Side-chain changes in a nanobody against a bacterial HicB family protein

The target is a bacterial HicB family protein: MAKDLDYYLNLNWTLIEGEDLDFEGNPYHYIEIKEIPSFAFCAKTIEKARENYKKQLKLSLMIMLEEGEEIVEPGQGDDDDEDWESLCPGG

The starting nanobody, numbered sequentially like the target, is: ELQLVESGGGLVQAGGSLTVSCAASGDPFTRYLMGWSRQAPGKERELVAEIYPNGDASYADTVKGRFTISRDNAKNTLYLQMNSLKPEDTAMYYCAAKRVGLPDAPDHWGQGTQVTVSG

Here is the predicted structure of the unmutated complex.
């Protein structure tokens, strides 16, 4: 089965939320995604960040797919033993 | 690490328009809050505009309505469109970047591009 944009949009991404100060010293709120280090979304309030980050995520994933960039899925690669246990039972 | 290179500066008549650009490389552009600052001779550097990875922007009062900051995340490029230029806008214009979520990291700066407005 081909993994398309809709497949990636529906994954359970690991969100990292926080706040910081902009160049003017004003607070802003951000969302990062653990599995996509290039992704960040910021807004003046956490509510706006939570409401609106998916449109930006969709654009980021579309560009990554168009460019052939590797996309790390949530839970994939987090467990170093996952594939080794599968591959080594007869070992 | 992030590298920033400005271009597009030059001489322009008062009332004219000019776009300056900043090419970014070496780190994912969408992790960065971007901005333009300027410094006229004998003056302190001042923030002109800033733009968040999602495109939300803010401006200094002295440039509101005349300048537009934008970014193209696919091309890793920051822009400043300057309209209705005045001699007071004469300055070296610097691209700046602040990594989202890392307050202790130093800001990144380019070498600047000169904008001169004669009138």
């Amino acid at each position: 089965m081909a993994k398309d944009l809709d497949y990636y949009l529906n994954l359970n991404w690991t969100l990292i939320e926080g706040e910081d100060l902009d160049f003017e010293g004003n607070p802003y709120h951000y969302i990062e995604i653990k599995e996509i280090p290039s992704f960040a979304f910021c807004a003046k309030t956490i509510e706006k960040a939570r409401e609106n980050y998916k449109k930006q995520l969709k654009l980021s994933l579309m560009i990554m797919l168009e460019e052939g960039e590797e996309i790390v899925e949530p839970g994939q690669g987090d467990d170093d033993d996952e594939d080794w246990e599968s591959l080594c039972p007869g070992g | 690490e992030l590298q920033l290179v400005e271009s597009g500066g030059g001489l322009v008549q008062a009332g004219g328009s000019l776009t300056v650009s900043c090419a970014a490389s070496g780190d994912p552009f969408t992790r960065y809050l971007m901005g333009w600052s300027r410094q006229a001779p004998g003056k302190e550097r001042e923030l002109v505009a800033e733009i968040y990875p999602n495109g939300d922007a803010s401006y200094a009062d002295t440039v509101k309505g005349r300048f537009t900051i934008s970014r193209d995340n696919a091309k890793n490029t920051l822009y400043l469109q300057m309209n209705s230029l005045k001699p007071e806008d004469t300055a070296m214009y610097y691209c700046a970047a602040k990594r989202v979520g890392l307050p202790d990291a130093p800001d990144h700066w380019g070498q600047g591009t000169q904008v001169t407005v004669s009138g």

All structures and binding outcomes here are computed predictions, and none comes from an assay.

The first trial makes p.Arg31Asn in CDR1 and p.Gly101Leu in CDR3 of the starting design, the initial incumbent. Arg31 hydrogen-bonds to the backbone of target Pro37 and rests against Ser38, while Gly101 only grazes the target. Compared with the incumbent, the pair produces looser predicted binding. Leu101 reaches target Ser38, Phe39 and Ala40, but the shorter Asn31 loses the hydrogen bond, which may outweigh that gain. Only changes that improve the prediction are carried forward, so both are dropped.

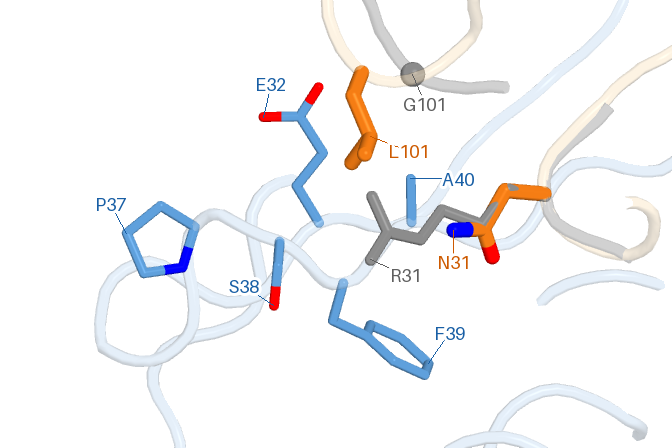
Binder changes p.Arg31Asn and p.Gly101Leu near target Glu32 and Pro37 to Ala40, with old side chains gray, new ones orange and target residues blue. Here and below, any dashes link polar atoms that lie close in one sampled model; the text follows the consensus of the predictions, so the two can differ.

The second trial combines p.Glu50Asn in CDR2 with p.Lys98Tyr in CDR3. Both original residues lie against target Asp22 and Phe23, and Glu50 hydrogen-bonds to the Phe23 backbone despite the nearby acids Asp22 and Glu24. For this variant, predicted binding deteriorates sharply. The complex cannot be modelled reliably. Lys98 may be needed to offset the clustered negative charge, although the changes are not separated.

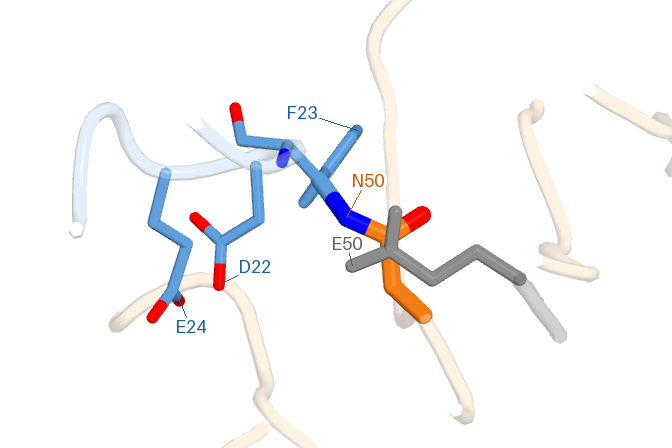
Binder change p.Glu50Asn with target Asp22, Phe23 and Glu24.

The third trial makes p.Thr30Tyr in CDR1, where threonine hydrogen-bonds to the backbone of target Ser38. In the model, the variant seems to bind about as strongly as the incumbent. Tyr30 gives up that bond and leans on target Gln56, apparently an even exchange.

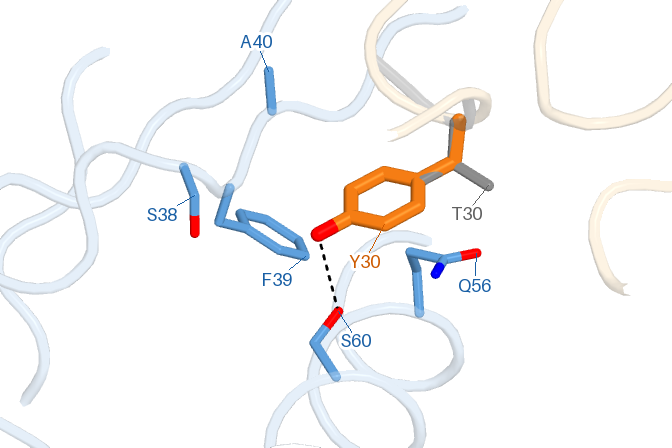
Binder change p.Thr30Tyr with target Ser38 to Ala40, Gln56 and Ser60.

The fourth trial pairs p.Thr30Asn with p.Lys98Val, altering the binder's contacts with target Ser38 and with Asp22 and Phe23, respectively. Relative to the incumbent, these changes produce much looser predicted binding. No dependable binding geometry emerges. This loss and that of the second trial share the removal of Lys98, suggesting, without isolating it, that a long, positive side chain suits this acidic patch.

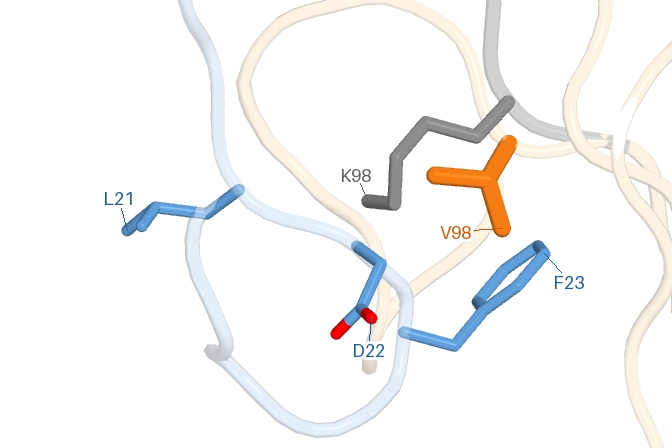
Binder change p.Lys98Val with target Leu21, Asp22 and Phe23.

The fifth trial introduces p.Leu33Tyr in CDR1 and p.Asn54Val in CDR2. Leu33 sits against target Asp22 and Phe23, and Asn54 against target Phe41. For this variant, binding is expected to deteriorate. Its placement on the target is uncertain, so crowding by tyrosine and loss of the polar amide remain only possible causes.

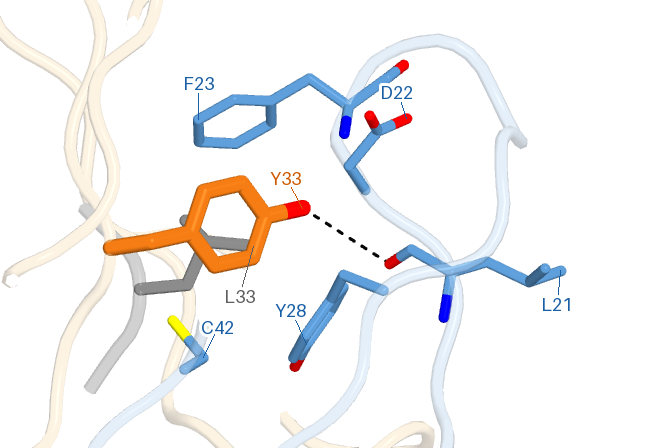
Binder change p.Leu33Tyr with target Leu21 to Phe23, Tyr28 and Cys42.

The sixth trial makes p.Pro28Ala in CDR1, where proline rests on target Ser38. The modelled variant appears to bind about as strongly as the incumbent. Ala28 retains only a faint touch on the serine, so this contact probably contributes little.

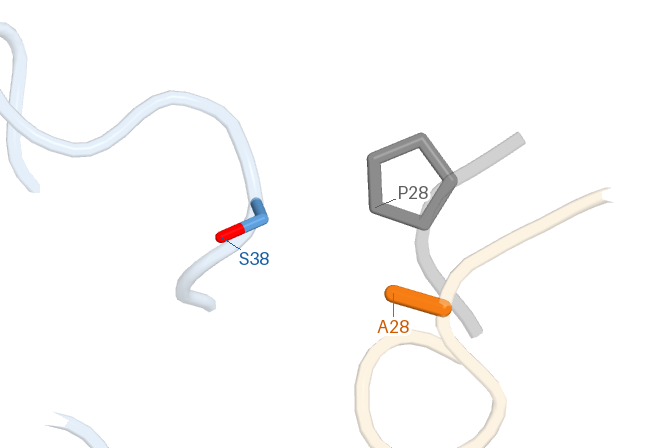
Binder change p.Pro28Ala with target Ser38.

The seventh trial combines p.Tyr52Asp in CDR2 with p.Ala97Leu in CDR3. Tyr52 hydrogen-bonds to target Asp22 and lies against Tyr28, Cys42 and Lys44, whereas Ala97 just brushes target Phe23. Against the incumbent, the pair produces looser predicted binding. The new contacts cannot be assigned with confidence. Replacing a ring with a negative charge near target Asp22 is a plausible cost, though Leu97 may also contribute.

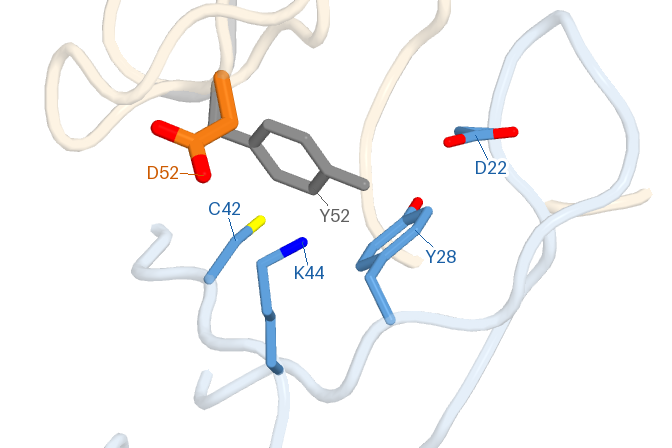
Binder change p.Tyr52Asp with target Asp22, Tyr28, Cys42 and Lys44.

The eighth trial makes p.Arg99Ser in CDR3, where arginine only skims target Asp20 and Tyr28. For this variant, predicted binding persists essentially unchanged. Ser99 still grazes target Tyr28, and some packing shifts around binder Thr30, Arg31 and Val100. The arginine seems to do little in this incumbent.

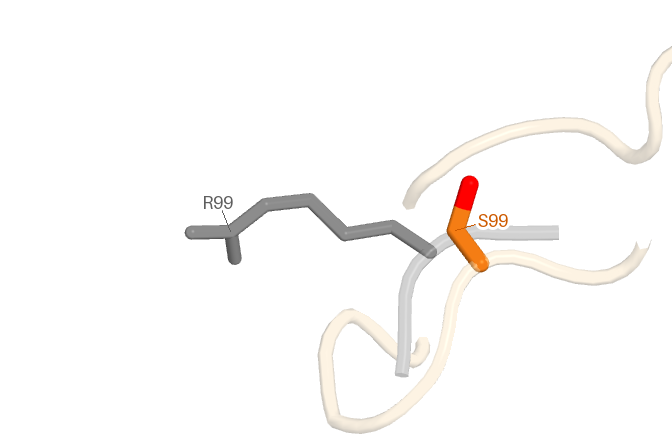
Binder change p.Arg99Ser, with no target residue near enough to be drawn.

The ninth trial pairs p.Pro53Leu in CDR2 with p.Val100Leu in CDR3. Both original residues contact target Cys42, and Val100 also meets target Tyr30 and Ala40. The modelled variant seems to bind less strongly than the incumbent. Leu53 makes only glancing contacts, while Leu100 keeps target Cys42 but trades Tyr30 and Ala40 for Tyr28. At least one of these sites probably needs its smaller residue.

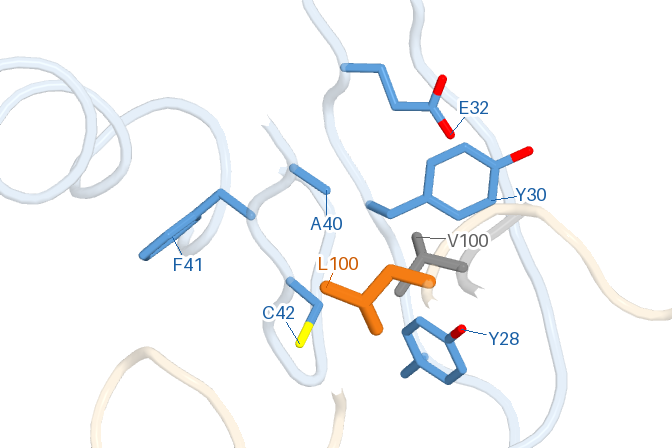
Binder change p.Val100Leu with target Tyr28, Tyr30, Glu32 and Ala40 to Cys42.

The tenth trial makes p.Ala96Leu in CDR3, where alanine touches target Phe23. Compared with the incumbent, the change produces roughly equivalent predicted binding. Leu96 meets the same phenylalanine, and binder Arg31 and Val100 add contacts with target Ala40 and Tyr28, respectively. The extra bulk appears tolerated but unnecessary.

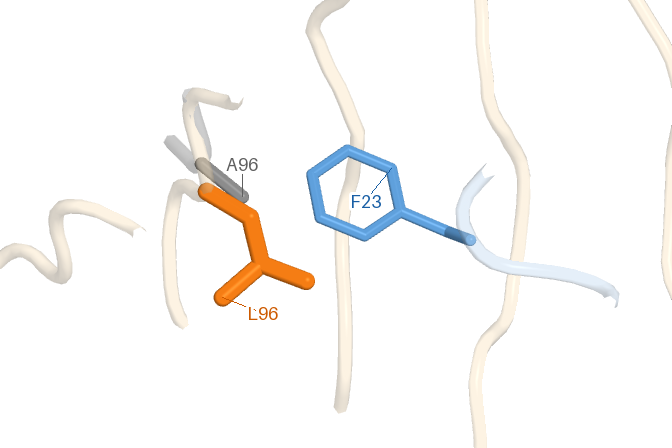
Binder change p.Ala96Leu with target Phe23.

The eleventh trial combines p.Arg31Trp with p.Arg99Asn. Arg31 engages target Pro37 and Ser38, while Arg99 lies at the fringe of target Asp20 and Tyr28. For this variant, computed binding deteriorates. Trp31 hydrogen-bonds to the target backbone at Ser38 instead of Pro37, Asn99 remains peripheral, and binder Val100 loses target Tyr30. Because serine is tolerated at position 99, the bulky tryptophan is the likelier cause.

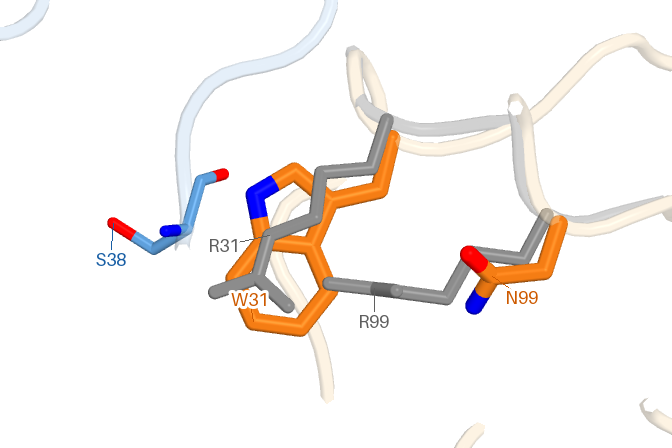
Binder changes p.Arg31Trp and p.Arg99Asn with target Ser38.

The twelfth trial makes p.Asp56Leu in CDR2, where aspartate has no lasting contact with the target. In the model, the variant seems to bind more strongly than the incumbent, and it takes that role. Leu56 settles against target Lys44, probably using the hydrocarbon portion of the lysine as a nonpolar surface.

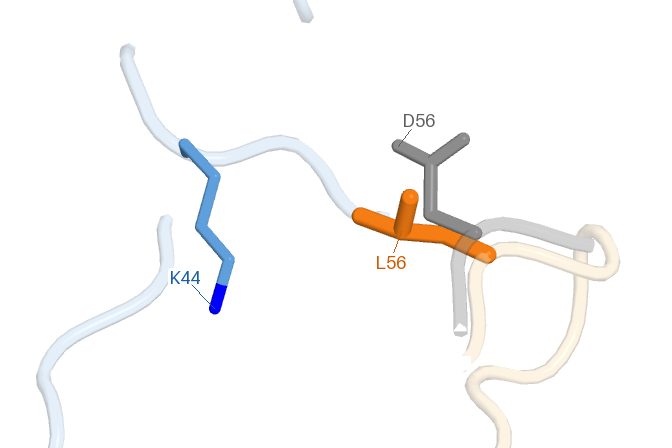
Binder change p.Asp56Leu with target Lys44.

The thirteenth trial introduces p.Tyr52Phe in CDR2 and p.Pro103Ser in CDR3. In this incumbent, Tyr52 hydrogen-bonds to target Asp22 and Lys44 and lies against Tyr28 and Cys42, while Pro103 grazes target Asp20. The pair produces tighter predicted binding than the incumbent, and both changes are kept. Phe52 preserves the ring contacts without the hydrogen bonds. Ser103 bonds to target Asp20 through both backbone and side chain, and the binder backbone at Gly101 and Leu102 gains bonds to target Tyr28 and Asp20, respectively. Serine supplies an amide hydrogen and a hydroxyl that proline lacks, which plausibly anchors the loop, but neither change is tested alone.

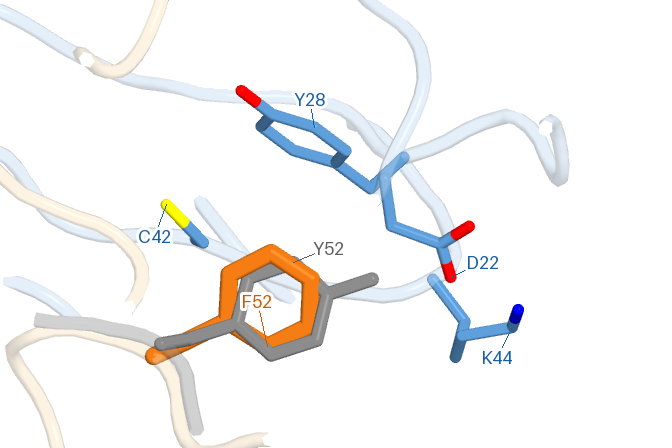
Binder change p.Tyr52Phe with target Asp22, Tyr28, Cys42 and Lys44.

The fourteenth trial makes p.Arg31Ile. Here Arg31 forms a salt bridge with target Glu32, contacts Ser38 and hydrogen-bonds to the backbone of Pro37 and Phe39. For this variant, predicted binding improves, and it becomes the incumbent. Ile31 keeps only the Ser38 contact, and binder Val100 loses target Tyr28, but binder Arg99 takes over the salt bridge. A compact, branched residue may fit beside target Ser38 while freeing Glu32 for the other arginine.

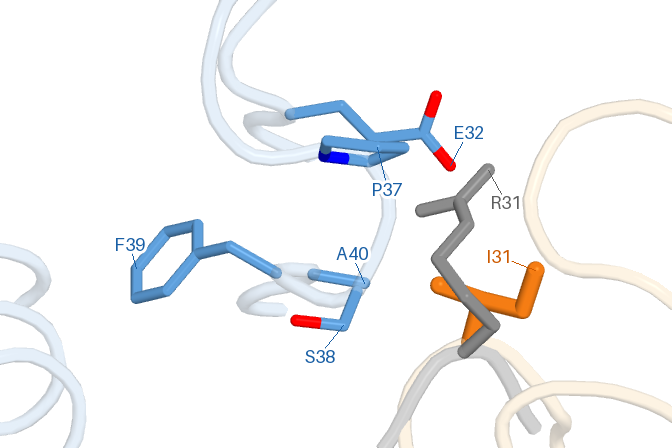
Binder change p.Arg31Ile with target Glu32 and Pro37 to Ala40.

The fifteenth trial makes p.Asn54Gln in CDR2. Asn54 now lies against target Phe41 and Cys42 and hydrogen-bonds to the Cys42 backbone. The modelled variant seems to bind about as strongly as the incumbent. Gln54 retains that bond and the Phe41 contact, suggesting that either amide can serve.

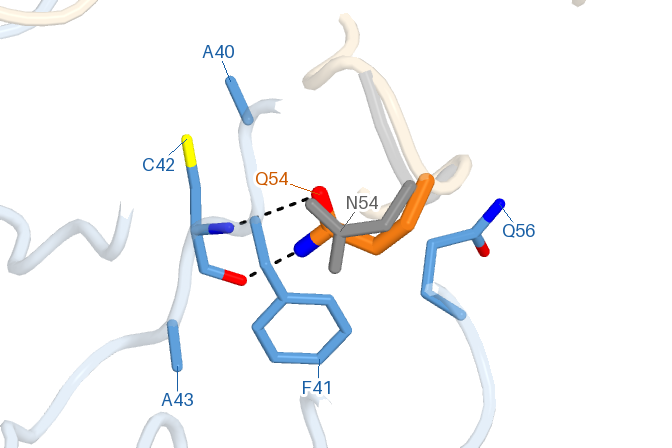
Binder change p.Asn54Gln with target Ala40 to Ala43 and Gln56.

The sixteenth trial makes p.Leu102Arg in CDR3, where the leucine backbone hydrogen-bonds to target Asp20. Relative to the incumbent, the change produces about equivalent predicted binding. Arg102 keeps the bond and adds a salt bridge to target Glu32. That acid already pairs with binder Arg99, which may explain why another partner adds little.

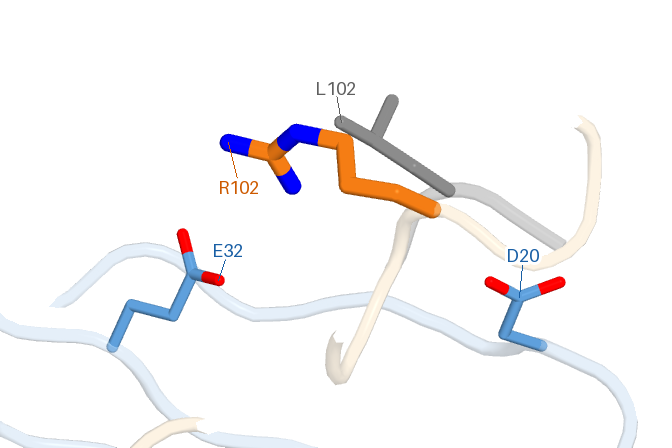
Binder change p.Leu102Arg with target Asp20 and Glu32.

The seventeenth trial combines p.Ile31Leu and p.Leu33Tyr in CDR1. Ile31 rests on target Ser38, and Leu33 on target Asp22 and Phe23. For this variant, binding is predicted to deteriorate greatly. Leu31 still meets the serine, while Tyr33 additionally reaches target Tyr28 and hydrogen-bonds to the Leu21 backbone. Binder Leu56 gains target Ala43, but binder Lys98 loses target Asp22, and binder Pro28 loses target Ser38. The larger ring may displace its neighbours, consistent with the fifth trial, although Tyr33 is never tested alone.

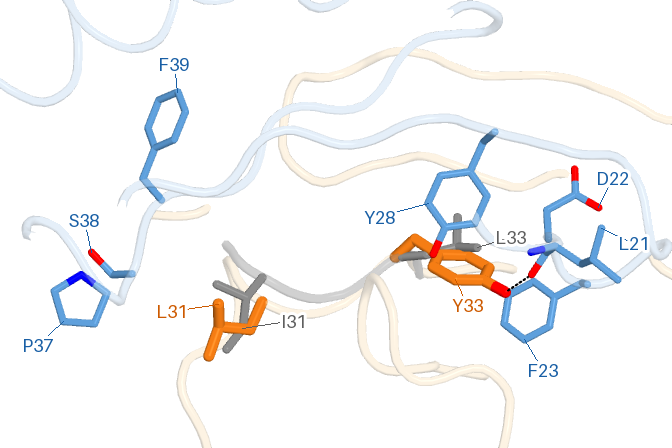
Binder changes p.Ile31Leu and p.Leu33Tyr with target Leu21 to Phe23, Tyr28 and Pro37 to Phe39.

The eighteenth trial makes p.Ala105Leu in CDR3, where alanine has no stable target contact. In the model, the variant appears to bind about as strongly as the incumbent. Leu105 does not engage the target either, so the position probably lies outside the interface.

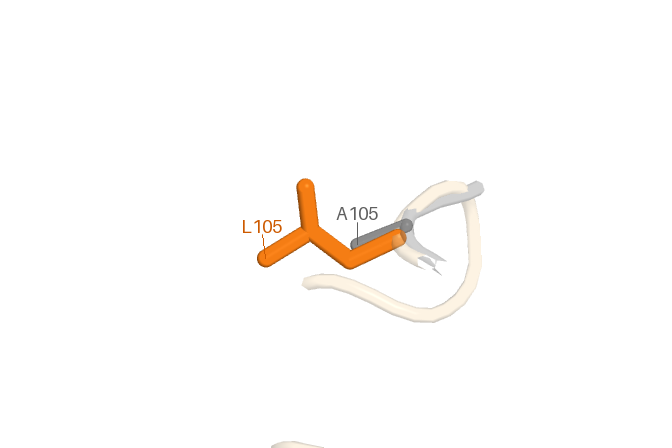
Binder change p.Ala105Leu, with no target residue near enough to be drawn.

The nineteenth trial makes p.Ile31Tyr, replacing the CDR1 isoleucine that lies against target Ser38. Compared with the incumbent, the change produces looser predicted binding. Tyr31 only brushes target Pro37 and Ser38. Binder Arg99 loses its salt bridge, and binder Pro28 and Val100 lose target Ser38 and Ala40, respectively. As suspected for tryptophan, an aromatic ring here seems to disturb the surrounding fit.

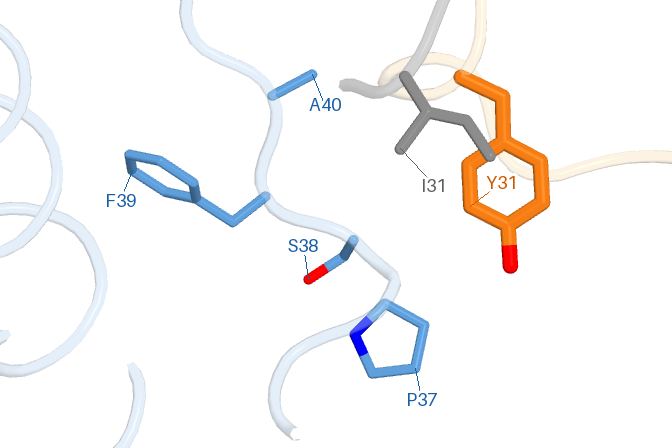
Binder change p.Ile31Tyr with target Pro37 to Ala40.

The best design carries p.Arg31Ile, p.Tyr52Phe, p.Asp56Leu and p.Pro103Ser. It is predicted to bind far better than the start, with a confidently modelled interface, and its sequence is: ELQLVESGGGLVQAGGSLTVSCAASGDPFTIYLMGWSRQAPGKERELVAEIFPNGLASYADTVKGRFTISRDNAKNTLYLQMNSLKPEDTAMYYCAAKRVGLSDAPDHWGQGTQVTVSG

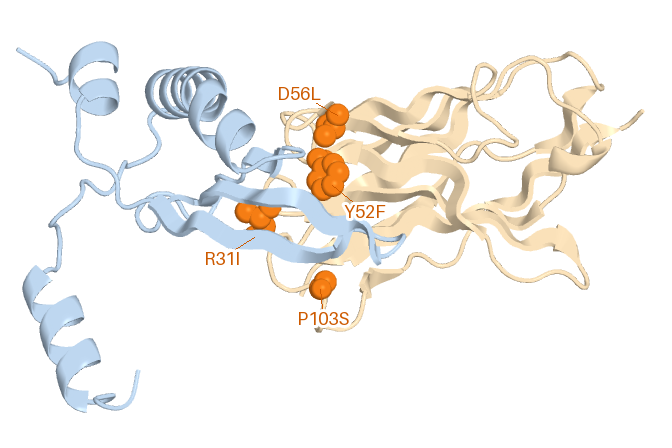
The whole final complex, with the target pale blue, the binder pale orange and side chains that differ from the start as orange spheres.

The predictions favor a binder with closely fitting nonpolar side chains: Ile31 beside target Ser38, an aromatic ring at position 52 against target Tyr28 and Cys42, and Leu56 on target Lys44. Compact Pro53 and Val100 also meet target Cys42, and an amide at binder position 54 bonds to its backbone. Binder Leu33, Leu47, Glu50 and Lys98 surround target Phe23, with the lysine probably balancing nearby acids. In CDR3, the favored arrangement has Ser103 and the backbone of residues 101 to 103 hydrogen-bonding to target Asp20, while binder Arg99 pairs with target Glu32.

The predictions disfavor aromatic bulk at binder position 31. On the weaker evidence of paired changes, they also disfavor replacing Lys98, placing tyrosine at 33 or an acid at 52, and enlarging 53 and 100 together. Extra bulk at binder positions 30, 96 or 105, or a positive charge at 102, brings no predicted benefit, and a new contact seems worthwhile only when the surrounding interface can accommodate it.